# Side-chain substitutions in a minibinder against a Microbulbifer DUF7674 protein

The target was a DUF7674 family protein from Microbulbifer, and the sequence used may represent a single domain of it.

Target sequence: MDLDTFCRKIKETYPEISAKTDKVYDDYWNRLVQMEFSSYAWFESLANTLNSEMKKKVVADNYQALFKTISKEYELGESGVMNAIDVAFVENLFWQVQCDDAQPYWEVMPDNLKELYVGFHGQEPL

Starting minibinder, 69 residues: SEMRKEGHMIMYEDAEFAFNKVVEKHPELKAELQAEMDEIKAAIEAGEGQAAFDGINLTKERLMALLLQ

In silico complex, binder last:
Amino acid sequence: MDLDTFCRKIKETYPEISAKTDKVYDDYWNRLVQMEFSSYAWFESLANTLNSEMKKKVVADNYQALFKTISKEYELGESGVMNAIDVAFVENLFWQVQCDDAQPYWEVMPDNLKELYVGFHGQEPL
Amino acid sequence: SEMRKEGHMIMYEDAEFAFNKVVEKHPELKAELQAEMDEIKAAIEAGEGQAAFDGINLTKERLMALLLQ
């Protein structure tokens, strides 16, 4: 599917984490910058939201299905979706997260997403 | 890769909206902030992905802090 359609699918399928992500997105992009909606900025905001959930010690199993959905669409989606998952989402996961908080989320991440992360950052977030 | 360059360029373009808003509020910082934006763009075009990632994130944090003043 295309990127904007995938963004809407995530919001429909995972309304709780998507509402948290909308707040993160709005605080950065709507209130101060007044930028036209960007799915790349939204997926970046999703990564930042998950990073905040890690710091709050929210149980990683809550997001296993979300990670599997993103992993599947990385393999099946159009190049724009693959690119946003790589550059906007995975690249920003675990940023400024302590290793102990990152570990449970890393353990539930699908292998293709782990490979994207290590392929860019050169190491695990542990 | 060429796909990562495309993605980083989209992230750069998002940051450029924030840059424009900051320059409106703080025109005295235009030259300094333009130099930071130019360095990010050069890193993207050179395929220096880690430098692009670091530059985008650090500059976006600075731009947001300036907008909050």

The site spanned helices and loops of the target. It included a largely hydrophobic stretch (Tyr28, Trp29, Leu32, Val33 and Met35), a helical segment bearing Tyr40 and Glu44, and a region where acidic Asp86 and Glu91 accompanied the rings of Trp95, Phe120 and His121. The binder met these surfaces with its first and third helices.

All structures and binding effects were computed, not measured, and may be mistaken. Each variant was built on the best design so far and compared with it.

## The Trp29 surface and the acidic patch beside Phe120

The first variant combined A18Y in helix 1 with K60R in helix 3. Ala18 had rested against the target's Val33, while Lys60 had lain against Trp29 and formed a salt bridge with Glu44. This variant was expected to be a far weaker binder and was discarded. Tyr18 kept the Val33 contact and reached the target's Tyr28 and Trp29, hydrogen bonding to their backbone, and Arg60 added contact with Tyr28. Elsewhere, helix 1 lost interactions with the target's Gln34, Met35 and Tyr40. Two larger side chains on the same surface may have displaced the binder, although their effects could not be separated here.

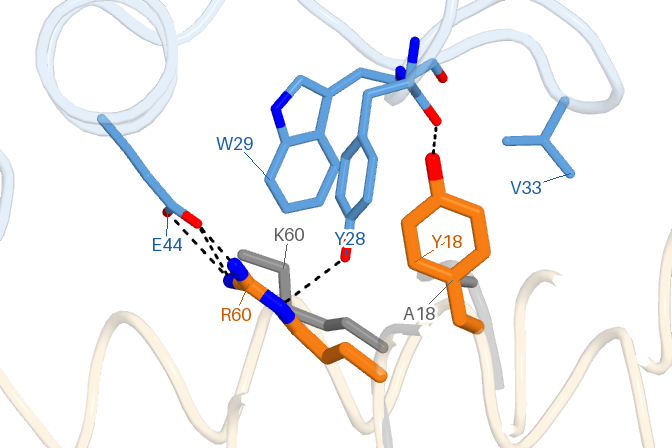
A18Y and K60R, with old side chains in gray, new ones in orange, and the target's Tyr28, Trp29, Val33 and Glu44 in blue. Throughout, dashed lines are the polar contacts of just the one model drawn; a bond that most other predictions lack is treated as absent in the text.

R4K replaced a helix 1 arginine that had paired with the target's Asp86 and touched Val87 and Phe120. The result was expected to be a stronger binder, and Lys4 was carried forward. The lysine gave up Val87 and Phe120 but formed salt bridges with both Asp86 and Glu91. Sharing its charge between these carboxylates may have helped, at least in this version of the binder.

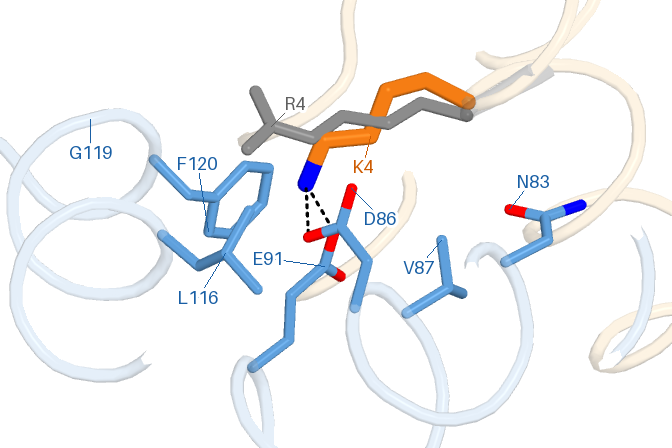
R4K beside the target's Asp86, Val87, Glu91 and Phe120.

K60R was then made alone. Besides its Trp29 and Glu44 contacts, the binder's Lys60 now had a backbone hydrogen bond to the target's Tyr28. A far weaker binder was expected, so the lysine stayed. Arginine preserved these interactions and added packing and hydrogen bonding with Tyr28, but the binder's Met11 parted from the target's Glu44 and Ala88, and its Asp14 lost a hydrogen bond to Ser38. The broad guanidinium group probably made its local gains at the expense of helix 1, and it could have accounted for much of the first variant's result.

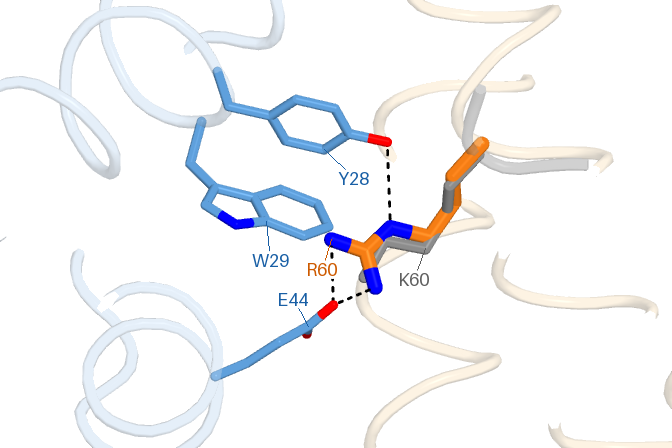
K60R with the target's Tyr28, Trp29 and Glu44.

Q50E put a negative charge on a helix 3 position where glutamine had leaned on the target's Phe120. The variant was expected to be a weaker binder and was not kept. Glu50 still touched Phe120, and the binder's Asp54 reached Trp95, but its Lys4 and His8 lost their packing against Asp86 and Phe120, respectively. Another carboxylate may have been unwelcome near this acidic part of the target.

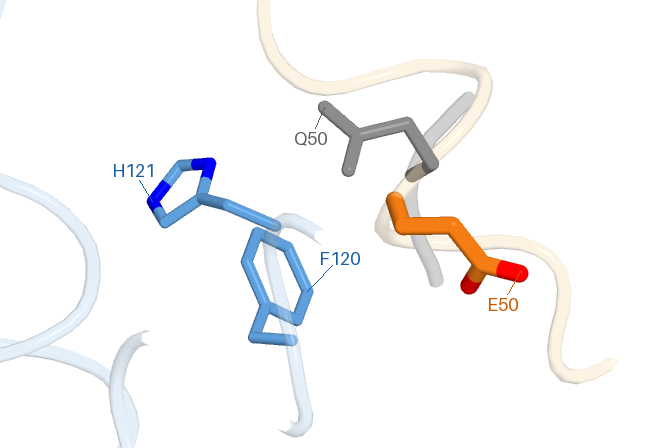
Q50E next to the target's Phe120 and His121.

## Helix 1 along the target's Leu32 to Glu44

A15M and K21W were introduced together in helix 1. Ala15 had only grazed the target's Trp29, and Lys21 had lain against Val33. The pair was expected to give a weaker binder, and both were dropped. Met15 made hardly more contact than alanine, while Trp21 settled on the target's Leu32 instead of Val33. The binder's Phe17 and Met64 also gained packing, so the contacts offered no clear explanation for the decline.

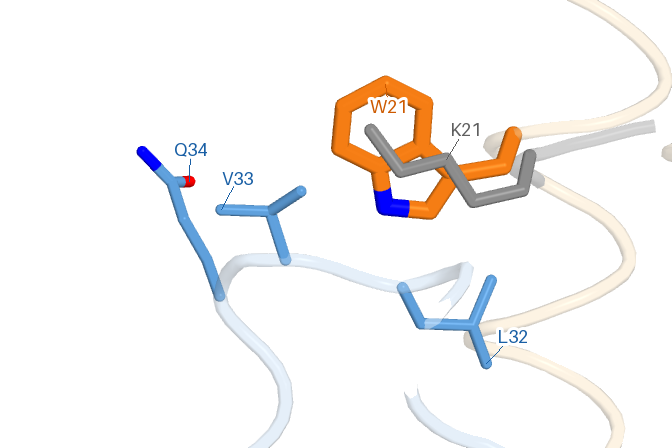
K21W near the target's Leu32, Val33 and Gln34.

M11R changed a helix 1 methionine that had sat against the target's Tyr40, Glu44 and Ala88. With arginine there, the design was expected to be a stronger binder, and it became the best design so far. Arg11 retained Tyr40 and formed a salt bridge with Glu44, while the binder's Ala18 gained contact with Tyr28. The likely benefit was that a long, positively charged side chain complemented a carboxylate that had previously faced a nonpolar one.

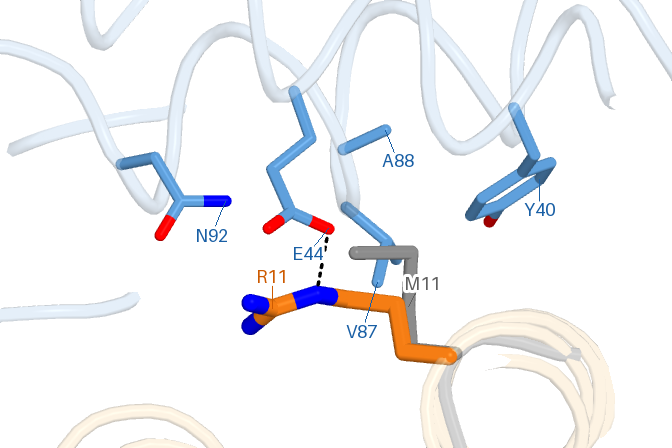
M11R among the target's Tyr40, Glu44 and Ala88.

E6L altered a helix 1 glutamate that had only brushed the target's Asn83. The variant was expected to be neither a stronger nor a weaker binder, and Glu6 was retained. Leu6 found no stable partner, and the binder's Arg11 slipped away from the target's Tyr40 at no evident cost. Position 6 seemed too peripheral to matter much.

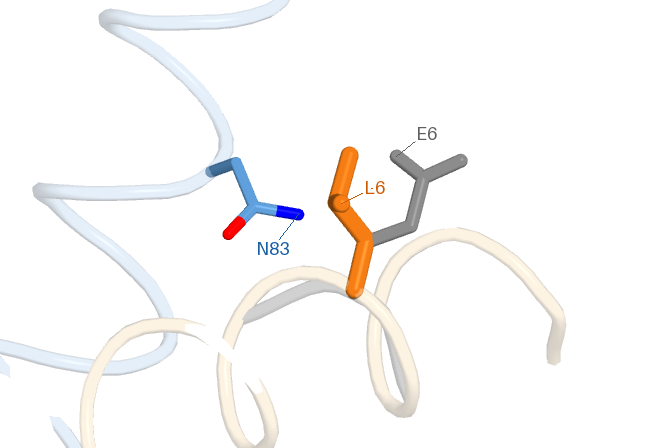
E6L and the target's Asn83.

D14W placed an indole on helix 1 where aspartate had contacted the target's Trp29 and Met35. The expectation was a weaker binder, and the substitution was set aside. Trp14 kept both partners and added Ser38 and Ala41, yet the binder's His8, Arg11 and Ala18 lost their respective contacts with the target's Val87, Tyr40 and Tyr28. Losses on either side of position 14 suggested that the ring was too bulky for the helix to sit as before.

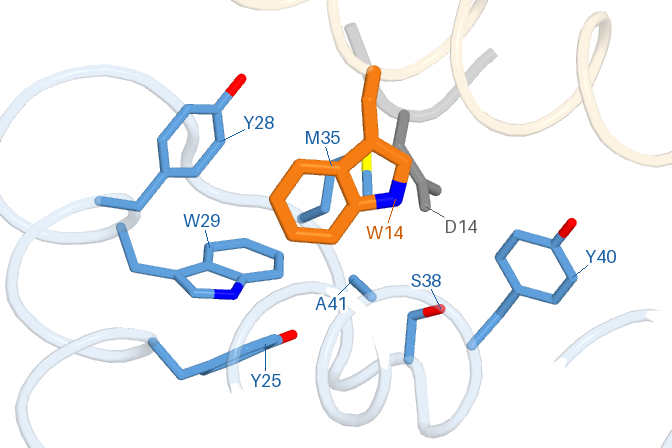
D14W amid the target's Trp29, Met35, Ser38 and Ala41.

The next variant paired R11A with E61P. Arg11 had engaged the target's Tyr40 and Glu44, and Glu61 in helix 3 had hydrogen bonded to the target's Gln96. This design was expected to be a far weaker binder and was rejected. Ala11 scarcely reached Tyr40, Pro61 only skimmed Tyr28, and both the salt bridge and the hydrogen bond disappeared. Proline lacks a backbone amide hydrogen and may also have distorted helix 3, so either substitution could have contributed.

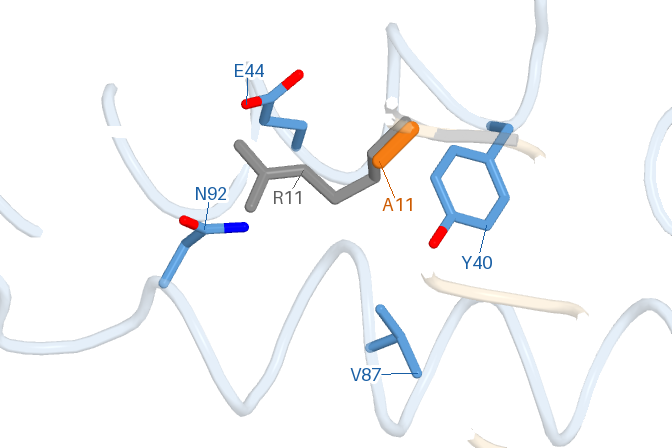
R11A facing the target's Tyr40 and Glu44.

D14H and F17L changed neighboring turns of helix 1, where Asp14 had touched the target's Trp29 and Met35 and Phe17 had also touched Met35. Together they were expected to make a stronger binder, and both were carried forward. His14 held the old contacts, added the target's Tyr40 and Ala41, and hydrogen bonded to Ser38. Leu17 stayed on Met35, and the binder's Leu58 gained contact with Trp95. A compact polar ring plausibly fitted where tryptophan had been too large, although the smaller residue at position 17 may have been just as important.

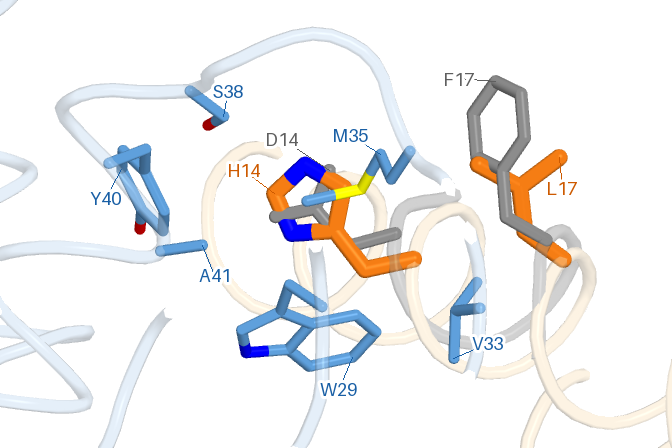
D14H and F17L with the target's Trp29, Met35, Ser38, Tyr40 and Ala41.

## Helix 3 at the target's Trp95 and Phe120

F53L was combined with E61N. The binder's Phe53 had nestled among the target's Glu91, Asn92, Trp95, Phe120 and His121, while Glu61 had bonded to Gln96. A binder of similar strength was expected, and neither substitution was adopted. Leu53 kept Glu91, Trp95 and Phe120, whereas Asn61 had no lasting contact. Leucine apparently preserved the essential hydrophobic packing, and new contacts from the binder's Arg11, Gln50 and Asp54 may have offset the losses.

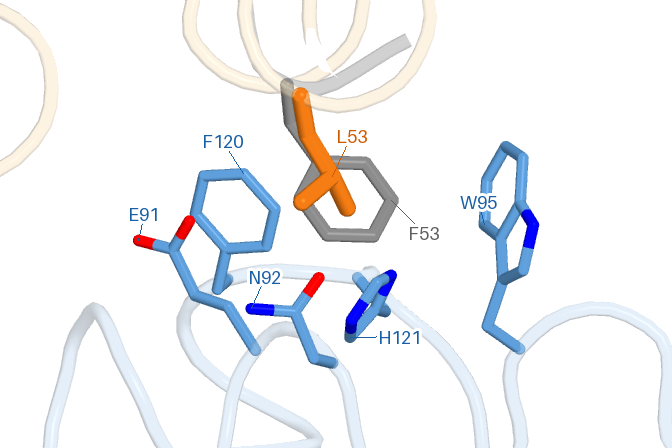
F53L among the target's Glu91, Asn92, Trp95, Phe120 and His121.

L58F exchanged a helix 3 leucine that had rested on the target's Trp95. Expected binding strength was essentially unchanged, so leucine remained. Phe58 lay against the same tryptophan, and the binder's Gln50 gained contact with Phe120. The aromatic ring found no additional partner, which may explain why it offered no advantage.

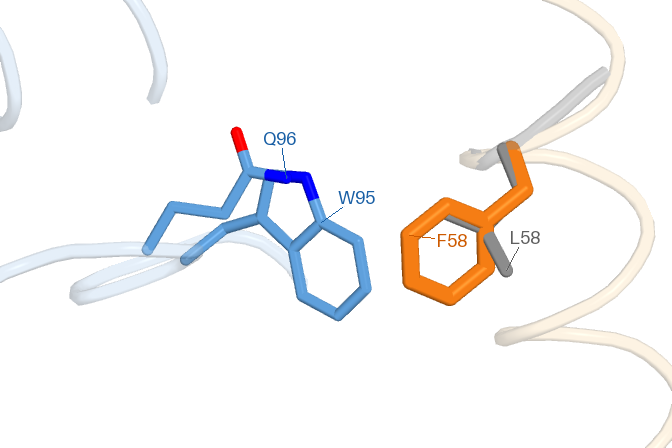
L58F beside the target's Trp95 and Gln96.

F53D put a short acidic side chain in place of the ring lodged among the target's Glu91, Asn92, Trp95, Phe120 and His121. This variant was expected to be a weaker binder and was discarded. Asp53 packed only against Phe120 and brought its negative charge close to Glu91, while the binder's Glu61 lost its bond to Gln96. Given the tolerance of leucine, lost hydrophobic packing and charge repulsion were likelier causes than lost aromaticity.

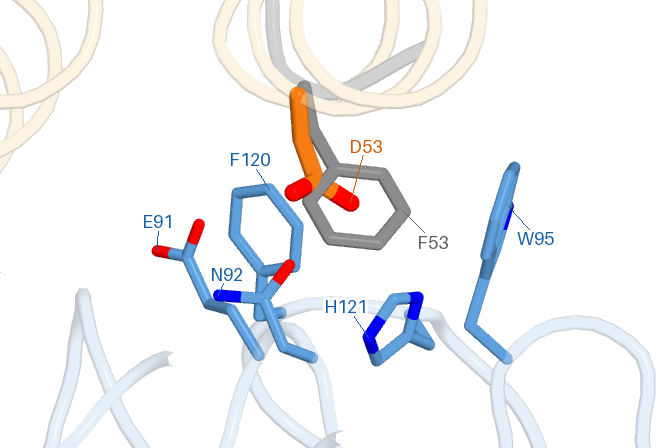
F53D with the target's Glu91, Trp95 and Phe120.

## The charged contacts at Glu44, Asp86 and Glu91

R11Q and L17A altered two helix 1 residues: the arginine paired with the target's Glu44 and the leucine lying on Met35. The combination was expected to be a weaker binder and was not retained. Both new side chains made only marginal contact, and on helix 3 the binder's Asn57 lost a hydrogen bond to the target's Asn92 while Leu58 left Trp95. Removal of the salt bridge, of the nonpolar packing, or of both probably explained the result.

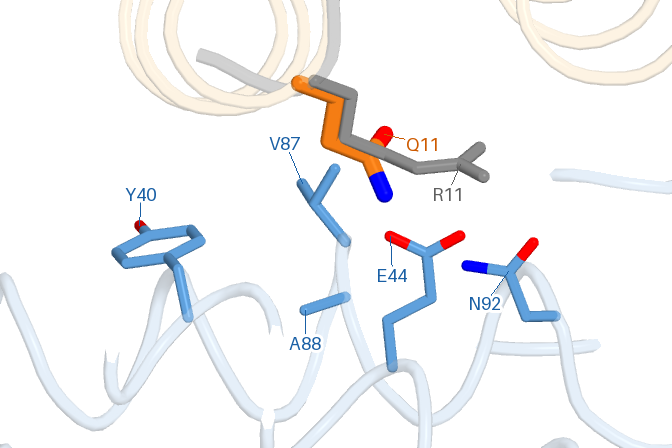
R11Q near the target's Glu44, Val87, Ala88 and Asn92.

R11H was next made with Q50N. Arg11 had supplied its salt bridge to the target's Glu44, whereas Gln50 by now had only glancing contact with Phe120 and His121. A far weaker binder was expected, and the best design so far stood. His11 lay against the target's Tyr40, Glu44 and Ala88 without a salt bridge, and Asn50 touched Phe120. Hydrogen bonds from the binder's Lys21 to Gln34 and from its Asn57 to Asn92 were lost. Histidine, shorter and mostly neutral, was probably a poor replacement for arginine, though a contribution from Q50N could not be excluded.

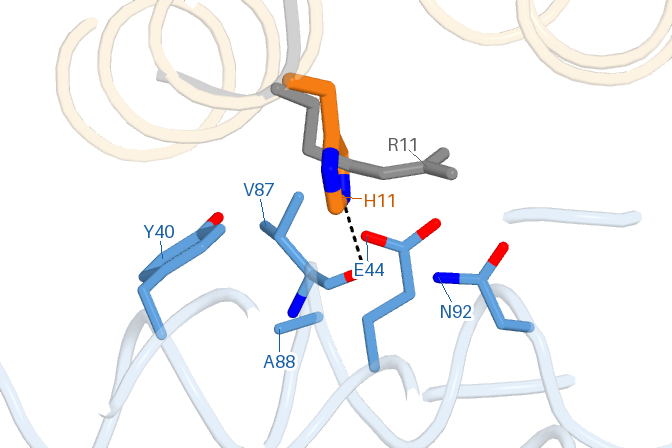
R11H against the target's Tyr40, Glu44 and Ala88.

K4I was paired with L67H. Lys4 had bridged the target's Asp86 and Glu91 and touched Phe120, while Leu67, near the end of helix 3, had contacted the target's Leu32. The variant was expected to be a comparable binder and was not adopted. Ile4 kept only Phe120, His67 stayed on Leu32, and helix 1 rearranged its packing around the target's Leu32 and Val33. The salt bridges at position 4 therefore seemed either dispensable in this setting or balanced by the other changes.

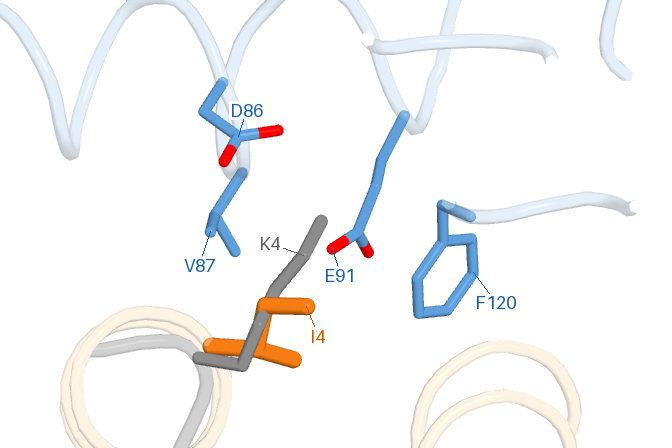
K4I beside the target's Asp86, Glu91 and Phe120.

K4R restored the binder's original residue, replacing the lysine that had engaged the target's Asp86, Glu91 and Phe120. The reversion was expected to be about as strong a binder, and lysine was kept. Arg4 paired with Asp86, lay against Val87 and Phe120, and hydrogen bonded to the backbone of the target's Leu116. That bond may have made up for the lost Glu91 bridge, and the earlier advantage of lysine appeared to depend on the surrounding sequence.

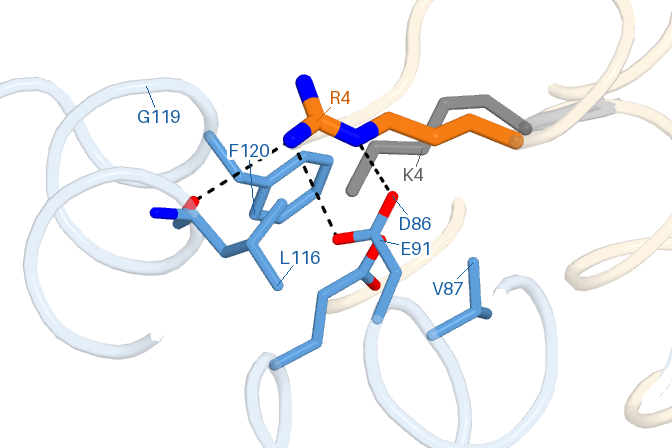
K4R with the target's Asp86, Val87, Glu91, Leu116 and Phe120.

## The interface as a whole

The best design overall carried R4K, M11R, D14H and F17L. It was expected to be a far stronger binder than the starting design, and its interface was predicted with confidence.

Final sequence: SEMKKEGHMIRYEHAELAFNKVVEKHPELKAELQAEMDEIKAAIEAGEGQAAFDGINLTKERLMALLLQ

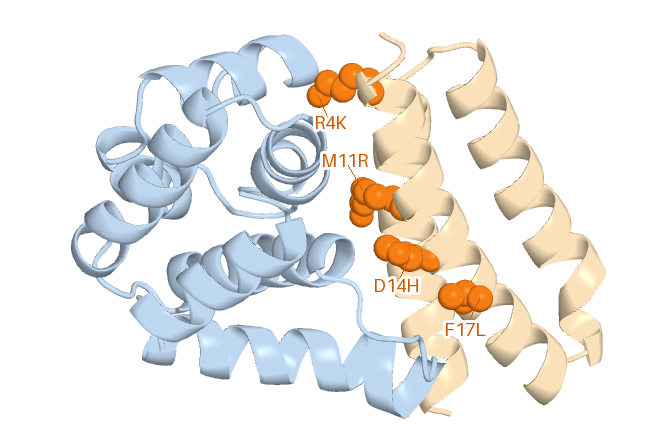
The final complex, with the target in pale blue, the binder in pale orange, and side chains that differ from the start as orange spheres.

On helix 1, the predictions favored a long, positively charged residue at position 11 to pair with the target's Glu44. They also favored, as a pair, histidine at 14 among Trp29, Ser38 and Tyr40, and leucine at 17 against Met35. Lysine at position 4 suited the target's Asp86 and Glu91, but this position tolerated alternatives once the other substitutions were present.

On helix 3, they favored a hydrophobic residue at 53 against the target's Trp95 and Phe120, and lysine at 60 beside Tyr28, Trp29 and Glu44. Leucine and phenylalanine served similarly at 58. The binder's Met64, Leu67 and Leu68 covered the target's Leu32, although positions 64 and 68 were never varied.

The predictions disfavored acidic residues at binder positions 50 and 53, arginine at 60 and tryptophan at 14. Paired substitutions that removed Arg11, put proline in helix 3, or enlarged positions 15 and 21 also fared poorly. Extra contacts from a larger side chain did not by themselves improve predicted binding, particularly when other contacts along helix 1 were lost in exchange.